Engineer: The target is a DUF7693 domain-containing protein from Gammaproteobacteria: MPCVSSREAWQCLRDAALGILALDIVARLPDGQIEVHVDGWSLSLLLDGEGLACCTGCQSPDGRQADLEQWHRYGTNPVDHLSIWERDRIEQLLKPIPIPL

The starting design is an 88-residue minibinder: SNKPSYTKEDLEEILDEVTALFEKRKAEAEARGEDEDAEVPYTPGGGISVKDMEKVLVFLREAIKNINSEREALSMGRFLLEIKRALQ

Backbone model:
Amino acid sequence: MPCVSSREAWQCLRDAALGILALDIVARLPDGQIEVHVDGWSLSLLLDGEGLACCTGCQSPDGRQADLEQWHRYGTNPVDHLSIWERDRIEQLLKPIPIPL
Amino acid sequence: SNKPSYTKEDLEEILDEVTALFEKRKAEAEARGEDEDAEVPYTPGGGISVKDMEKVLVFLREAIKNINSEREALSMGRFLLEIKRALQ
Repeated sequence: MPCVSSREAWQCLRDAALGILALDIVARLPDGQIEVHVDGWSLSLLLDGEGLACCTGCQSPDGRQADLEQWHRYGTNPVDHLSIWERDRIEQLLKPIPIPL
Repeated sequence: SNKPSYTKEDLEEILDEVTALFEKRKAEAEARGEDEDAEVPYTPGGGISVKDMEKVLVFLREAIKNINSEREALSMGRFLLEIKRALQ
């Protein structure tokens, strides 16, 4: 079964960073992964102390999947295709809402 | 301070150059009989449709207005030059 290429997943992230597609946060995991939906895609994004580190996996609307192992074999991570400005935009979209005092 | 920076005017000038290069690519696509789904270069990561690039350019012009730090300006300037190089 064909897997999702890093460029396909990058296109989703690019469109989210540029406001073309909405990015919805689905879950925030204790290990720093954030699960998001973009236009029917599901993506897992890893934030560390330096910001957005990588996309750890995704699923396309038609059920194709990929993770770090497959992207390592076929090329670079989807996050590596983002410019610094686009990456900063994604990080901004991933920030939690401030907790009221 | 000798830190490199871009003014908002610098960024708008680069964006104007990007827009002009894009319009040239759009006109070439139209001359080939292609529609707004035609792809133009965007960044080394890949291309973008004519329709989507028009949305990107509008978004970026607004984003320049909202820059409030030298770090944001530098990041935007490098990004705009990357797009410019792709369209050349």

What does the site look like?

Analyst: The structures and outcomes here are all computed predictions, with no assay behind them. Target W85 is surrounded by binder F59, L60 and A63 from helix 2, and S75, M76 and F79 from helix 3. Target L18 meets binder Y42, V56 and F59. Binder Y42 also hydrogen-bonds to target E86, while the backbones of binder G45 and G47 bond to target R7 and R14, respectively. Each variant is compared with the baseline, the best binder so far.

Engineer: How would you categorise E to K at position 9: affinity-enhancing, affinity-reducing or affinity-neutral?

Analyst: Affinity-neutral in the prediction, so the baseline stays. This helix 1 position makes no consistent target contact with either side chain, which probably explains why reversing its charge matters little.

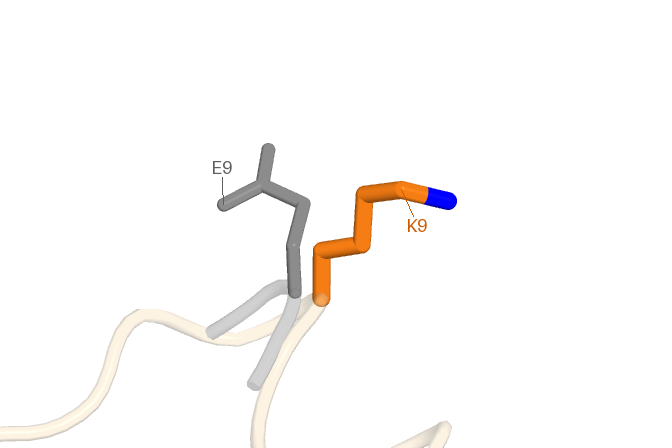
E to K at position 9, with no target residue near enough to draw; close-ups show old side chains in gray, new ones in orange and target residues in blue. Here and below, any dashes link polar atoms that lie close in one sampled model; a bond that most other predictions lack is treated as absent in the text.

Engineer: I'm deciding whether to order S to F at position 75. Is it expected to bind better or worse?

Analyst: Neither; predicted binding is about the same, and serine stays. In helix 3, S75 touches target W85 and hydrogen-bonds to its backbone. Phenylalanine gives up that bond but lies against target I84, W85 and D88, so the gain and loss may cancel.

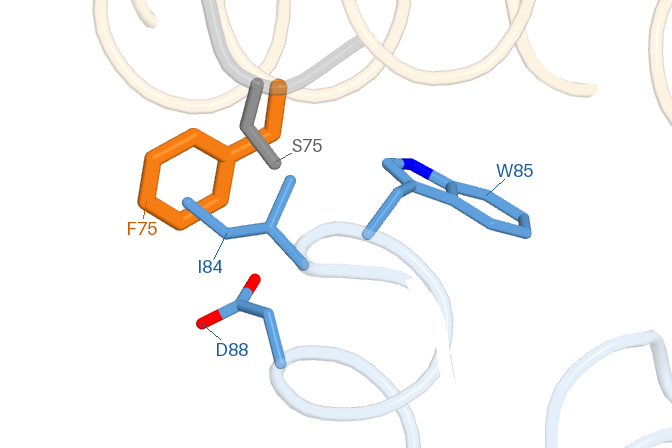
S to F at position 75, with target I84, W85 and D88.

Engineer: Is L to K at position 60 predicted to bind more tightly than the baseline?

Analyst: No; predicted binding is far weaker. L60 in helix 2 rests against target W85, and the lysine variant cannot be placed reliably on the target. A charge is probably unwelcome beside that largely nonpolar ring.

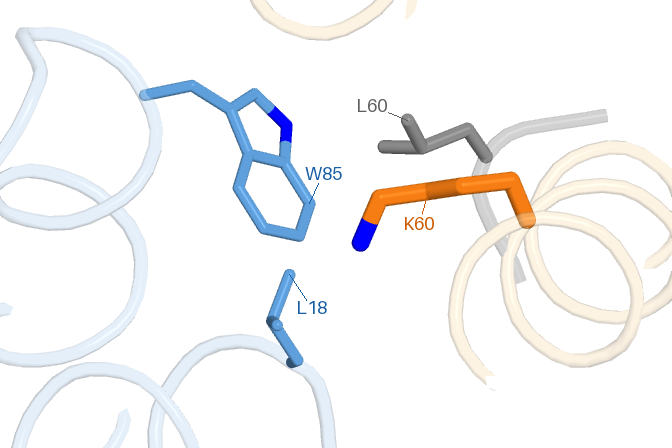
L to K at position 60, with target L18 and W85.

Engineer: Which category fits M to E at position 76?

Analyst: Strongly affinity-reducing, as computed. M76 contacts target W85 from helix 3, and with glutamate the binding arrangement becomes uncertain. Methionine can mould itself to an aromatic ring, whereas a carboxylate would likely pay heavily for leaving water.

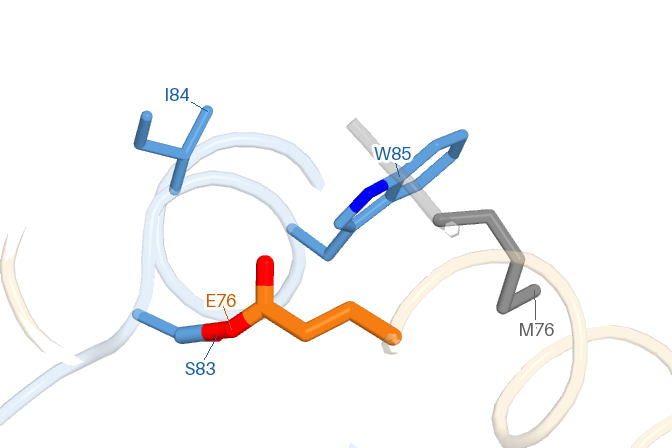
M to E at position 76, with target S83, I84 and W85.

Engineer: Suppose I order G to L at position 45, M to W at position 76 and F to K at position 79 together. Better or worse?

Analyst: Much worse; predicted binding drops sharply. In the baseline, loop residue G45 bonds to target R7, M76 touches target W85, and F79 covers target S83, W85 and E86. The variant has no dependable placement. Added bulk or the new charge could be responsible, but their effects cannot be separated.

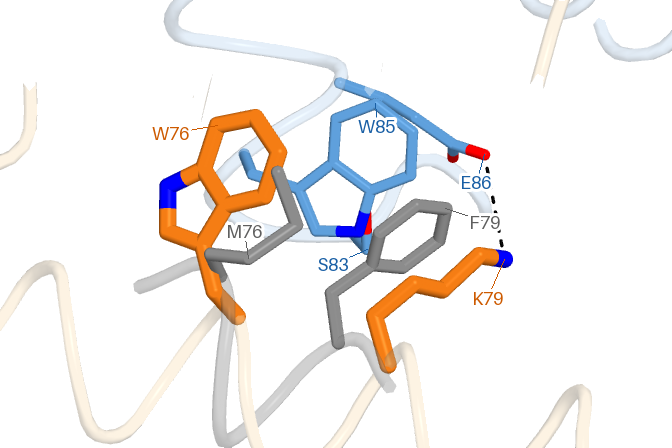
F to K at position 79 and M to W at position 76, with target S83, W85 and E86.

Engineer: Does modelled binding tighten with D to S at position 52, V to T at position 56 and L to E at position 60?

Analyst: No; modelled binding is far weaker. The original helix 2 residues touch target I20, L18 and W85, respectively, and the variant yields no trustworthy complex. Glutamate at 60 is a plausible cause, given the lysine result, though the other substitutions may contribute.

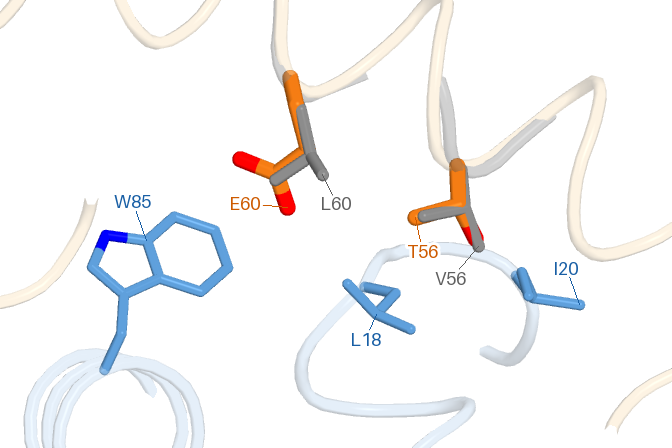
L to E at position 60 and V to T at position 56, overlaid on the earlier design's pose, with target L18, I20 and W85.

Engineer: How do you classify A to Q at position 63?

Analyst: Affinity-enhancing in the prediction, and it becomes the baseline. Alanine in helix 2 sits against target W85, while glutamine only brushes target W85 and R89. Elsewhere, binder Y42 settles against target E86, and binder S75 eases away from W85. These small shifts do not clearly explain the gain.

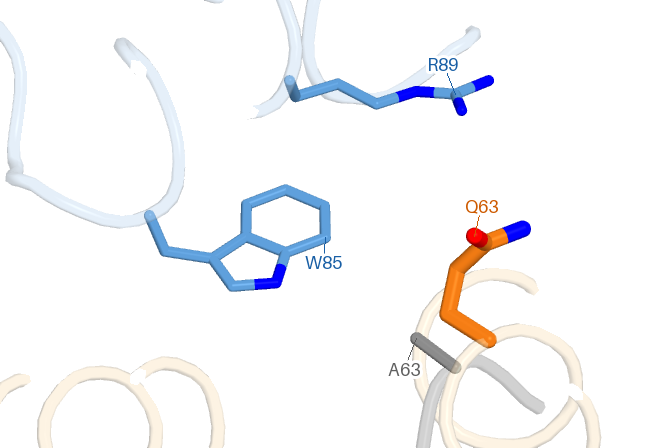
A to Q at position 63, with target W85 and R89.

Engineer: I'm considering F to Y at position 59. Is it better or worse than this baseline?

Analyst: Worse; predicted binding drops. F59 in helix 2 contacts target L18, G19 and W85. Tyrosine keeps L18 and hydrogen-bonds to target R89, but loses the others. The new bond apparently does not repay the lost packing.

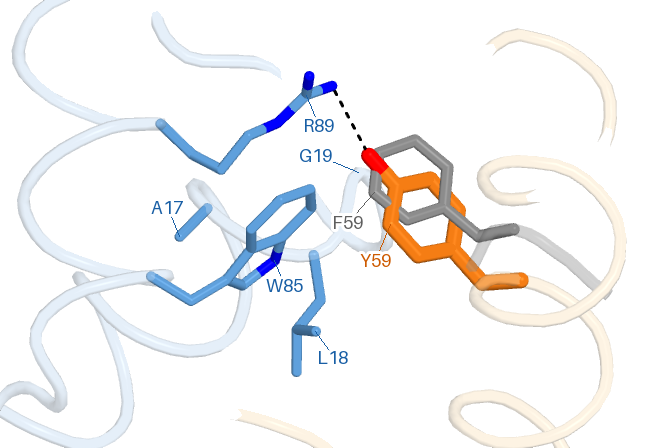
F to Y at position 59, with target L18, G19, W85 and R89.

Engineer: Is tighter binding expected from G to E at position 45, S to F at position 75 and M to V at position 76?

Analyst: No; it is expected to be far weaker. Binder G45 and S75 only graze the target in the baseline, while M76 lies against target W85. The variant's placement is unresolved. Phenylalanine at 75 is neutral in the starting design, which casts suspicion on the other two substitutions without isolating either.

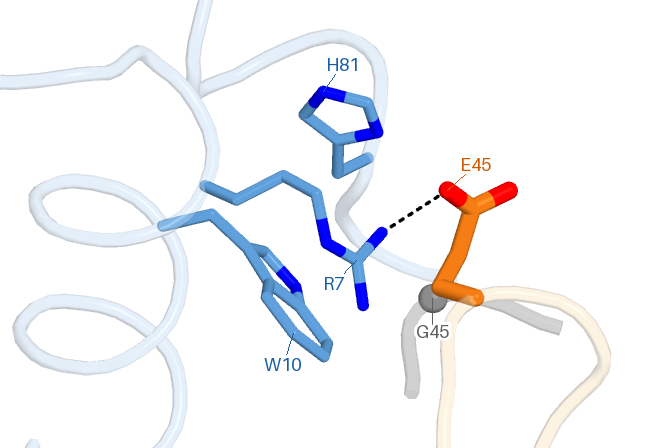
G to E at position 45, with target R7, W10 and H81.

Engineer: What category does F to H at position 79 fall into?

Analyst: Strongly affinity-reducing, by prediction. F79 in helix 3 spans target S83, W85 and E86. Histidine still touches W85 and E86, and it hydrogen-bonds to S83. The contacts alone do not explain so large a drop, but the smaller, more polar ring may shield this patch poorly.

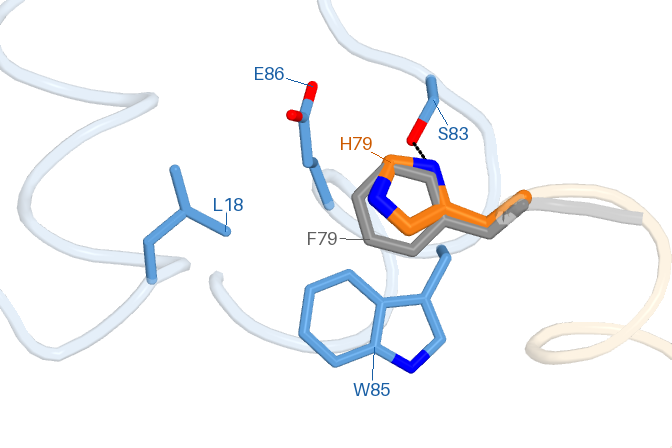
F to H at position 79, with target L18, S83, W85 and E86.

Engineer: Would L to S at position 60 be a better or worse variant to order?

Analyst: Far worse; computed binding falls steeply. Leucine reaches target W85, whereas the serine variant finds no convincing fit. Serine is uncharged, so losing nonpolar bulk here seems damaging in itself.

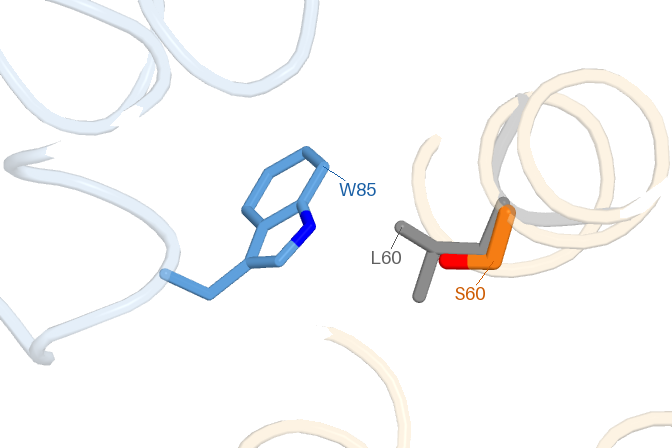
L to S at position 60, overlaid on the earlier design's pose, with target W85.

Engineer: Does F to L at position 59 tighten predicted binding?

Analyst: No; predicted binding is weaker. Phenylalanine's contacts with target L18, G19 and W85 give way to glancing ones with target L18 and I20. Taken with the tyrosine result, this suggests a preference for an aromatic ring with no polar tip.

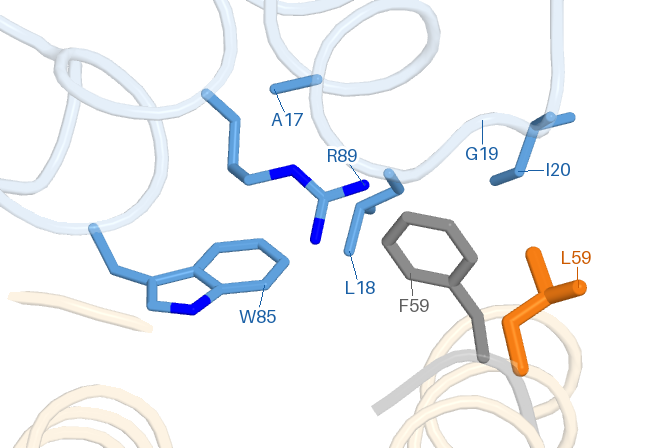
F to L at position 59, with target L18, G19, I20 and W85.

Engineer: How would you categorise V to Y at position 56?

Analyst: Strongly affinity-reducing, as modelled. V56 in helix 2 nestles against target L18, and no reliable complex emerges with tyrosine. The much larger side chain may not fit the space.

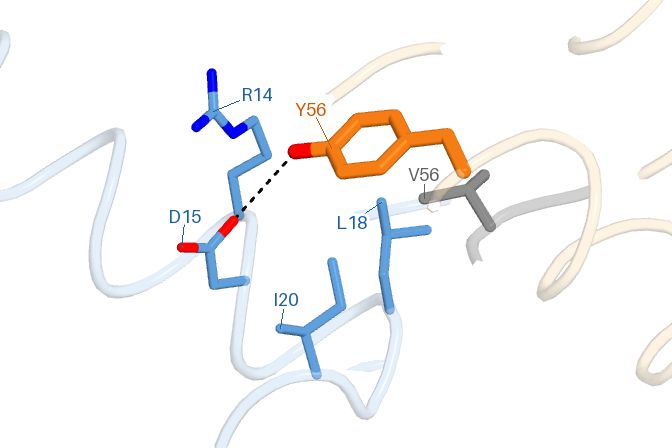
V to Y at position 56, with target R14, D15, L18 and I20.

Engineer: I'm weighing an order for F to I at position 79. Better or worse?

Analyst: Much worse for predicted binding. Phenylalanine covers target S83, W85 and E86, but isoleucine leaves the binder's position in doubt. Hydrophobicity alone seems insufficient, and the histidine result suggests that a ring alone is too.

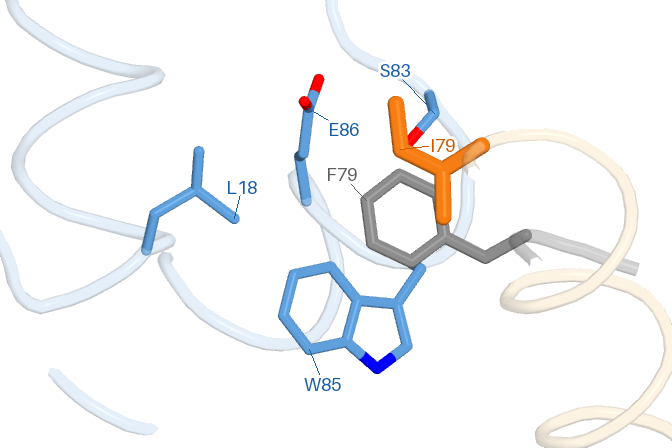
F to I at position 79, with target L18, S83, W85 and E86.

Engineer: Is D to H at position 52 computed to bind more tightly?

Analyst: Yes, computed binding is tighter, and H52 joins Q63 in the baseline. Aspartate in helix 2 touches target I20 and, in the starting design, lies near the similarly charged target D15. Histidine keeps I20 and hydrogen-bonds to D15, while binder K55 also reaches I20. Replacing an acid beside another acid plausibly helps.

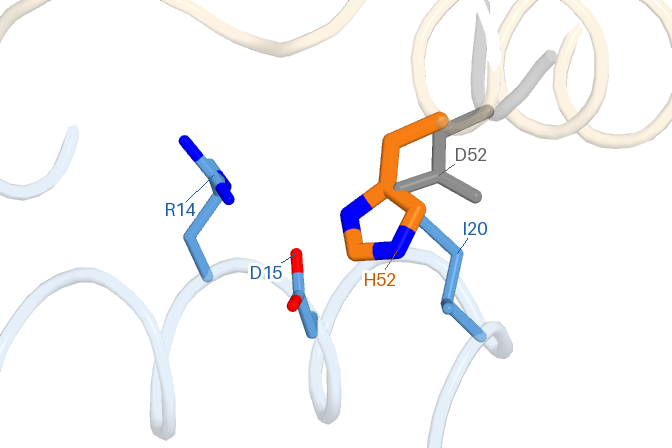
D to H at position 52, with target R14, D15 and I20.

Engineer: Classify this combination: T to S at position 43, G to A at position 45 and S to I at position 75.

Analyst: Affinity-enhancing in the prediction, and all three carry forward. Position 43 in strand 1 skims target W10 either way. In the loop, alanine firms up glycine's faint contacts with target W10 and H81, and its backbone bonds to target R7. Isoleucine lies against target I84, W85 and D88, where serine only grazes the latter two.

Binder R71 also gains a salt bridge to target D88, and binder V56 takes over from K55 against target I20. Fuller packing may explain the improvement, but no single substitution can take the credit.

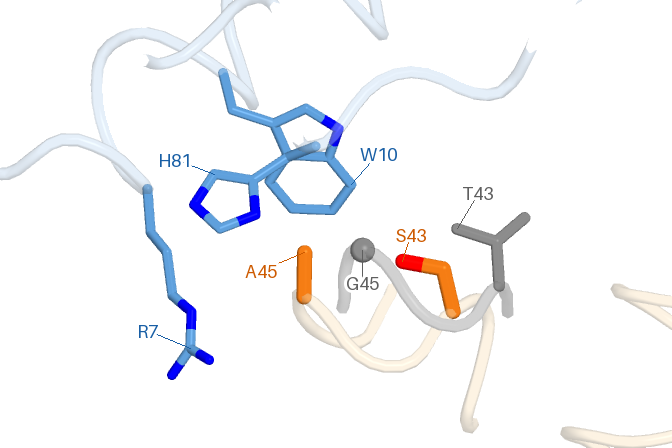
G to A at position 45 and T to S at position 43, with target R7, W10 and H81.

Engineer: If I order L to W at position 60, should I expect better or worse binding?

Analyst: Neither; predicted binding is about the same, so leucine stays. Tryptophan keeps the contact with target W85 and adds target L18, but binder Q63 loses W85 and binder F79 loses L18. The position seems to tolerate a larger hydrophobic residue without profiting from it.

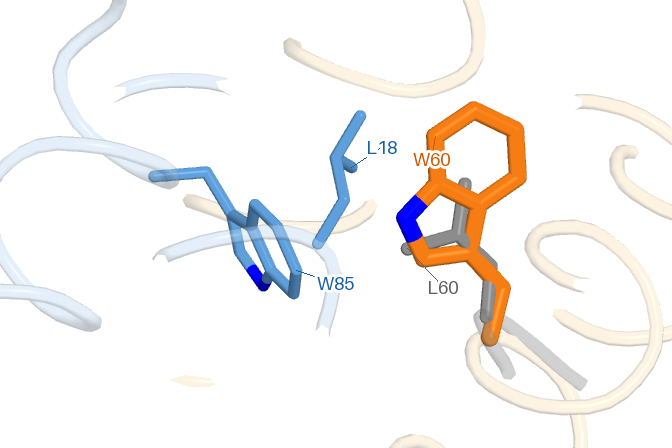
L to W at position 60, with target L18 and W85.

Engineer: Is binding predicted to tighten with I to Q at position 48, F to Y at position 59 and Q to I at position 63?

Analyst: No; it is predicted to be far weaker. In strand 2, glutamine replaces isoleucine's packing against target R14 with a hydrogen bond. Position 59 shifts from target L18 to G19 and I20, while position 63 keeps target W85 and adds L18.

Binder Y42 loses target L18, and the backbone bonds from binder A45 to target R7 and binder G47 to target R14 disappear. New polar contacts, including a salt bridge from binder E39 to target R7, apparently do not compensate. Tyrosine at 59 is unfavorable alone in an earlier baseline, but its share here is unknown.

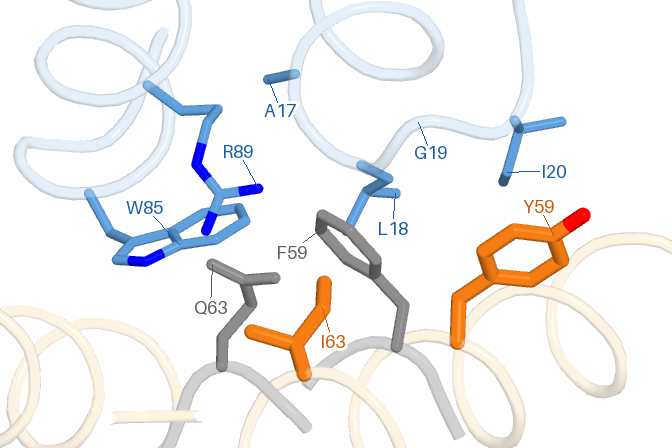
F to Y at position 59 and Q to I at position 63, with target L18, G19, I20 and W85.

Engineer: Which design comes out best overall?

Analyst: The one carrying S43, A45, H52, Q63 and I75. It is predicted to bind far better than the start, with a confidently modelled interface: SNKPSYTKEDLEEILDEVTALFEKRKAEAEARGEDEDAEVPYSPAGGISVKHMEKVLVFLREQIKNINSEREALIMGRFLLEIKRALQ

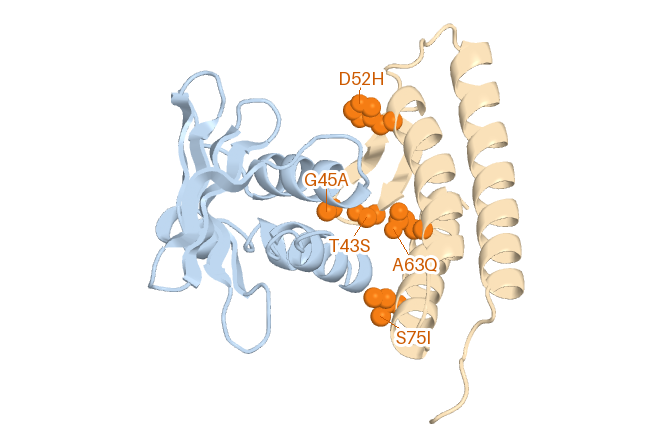
The final complex, with the target in pale blue, the binder in pale orange and side chains that differ from the start as orange spheres.

Engineer: What does this target want from a binder?

Analyst: The predictions favor a mostly nonpolar surface around target W85 and L18. On the binder, that means phenylalanine at 59 and 79, methionine at 76, compact valine at 56 and a sizeable hydrophobic residue, leucine or tryptophan, at 60. Binder Y42, G47 and I48 hold the area around target R14, though none is varied alone.

Around that core, they favor glutamine over alanine at 63 and histidine over aspartate at 52. The bond from H52 to target D15 does not persist in the final design, so removing the negative charge may matter more. Binder S43, A45 and I75 are favored as a group.

They disfavor charge at 60 or 76, a small polar residue at 60 and a bulky ring at 56. They also disfavor trading either phenylalanine for an aliphatic side chain or a more polar ring, even when that ring adds a hydrogen bond.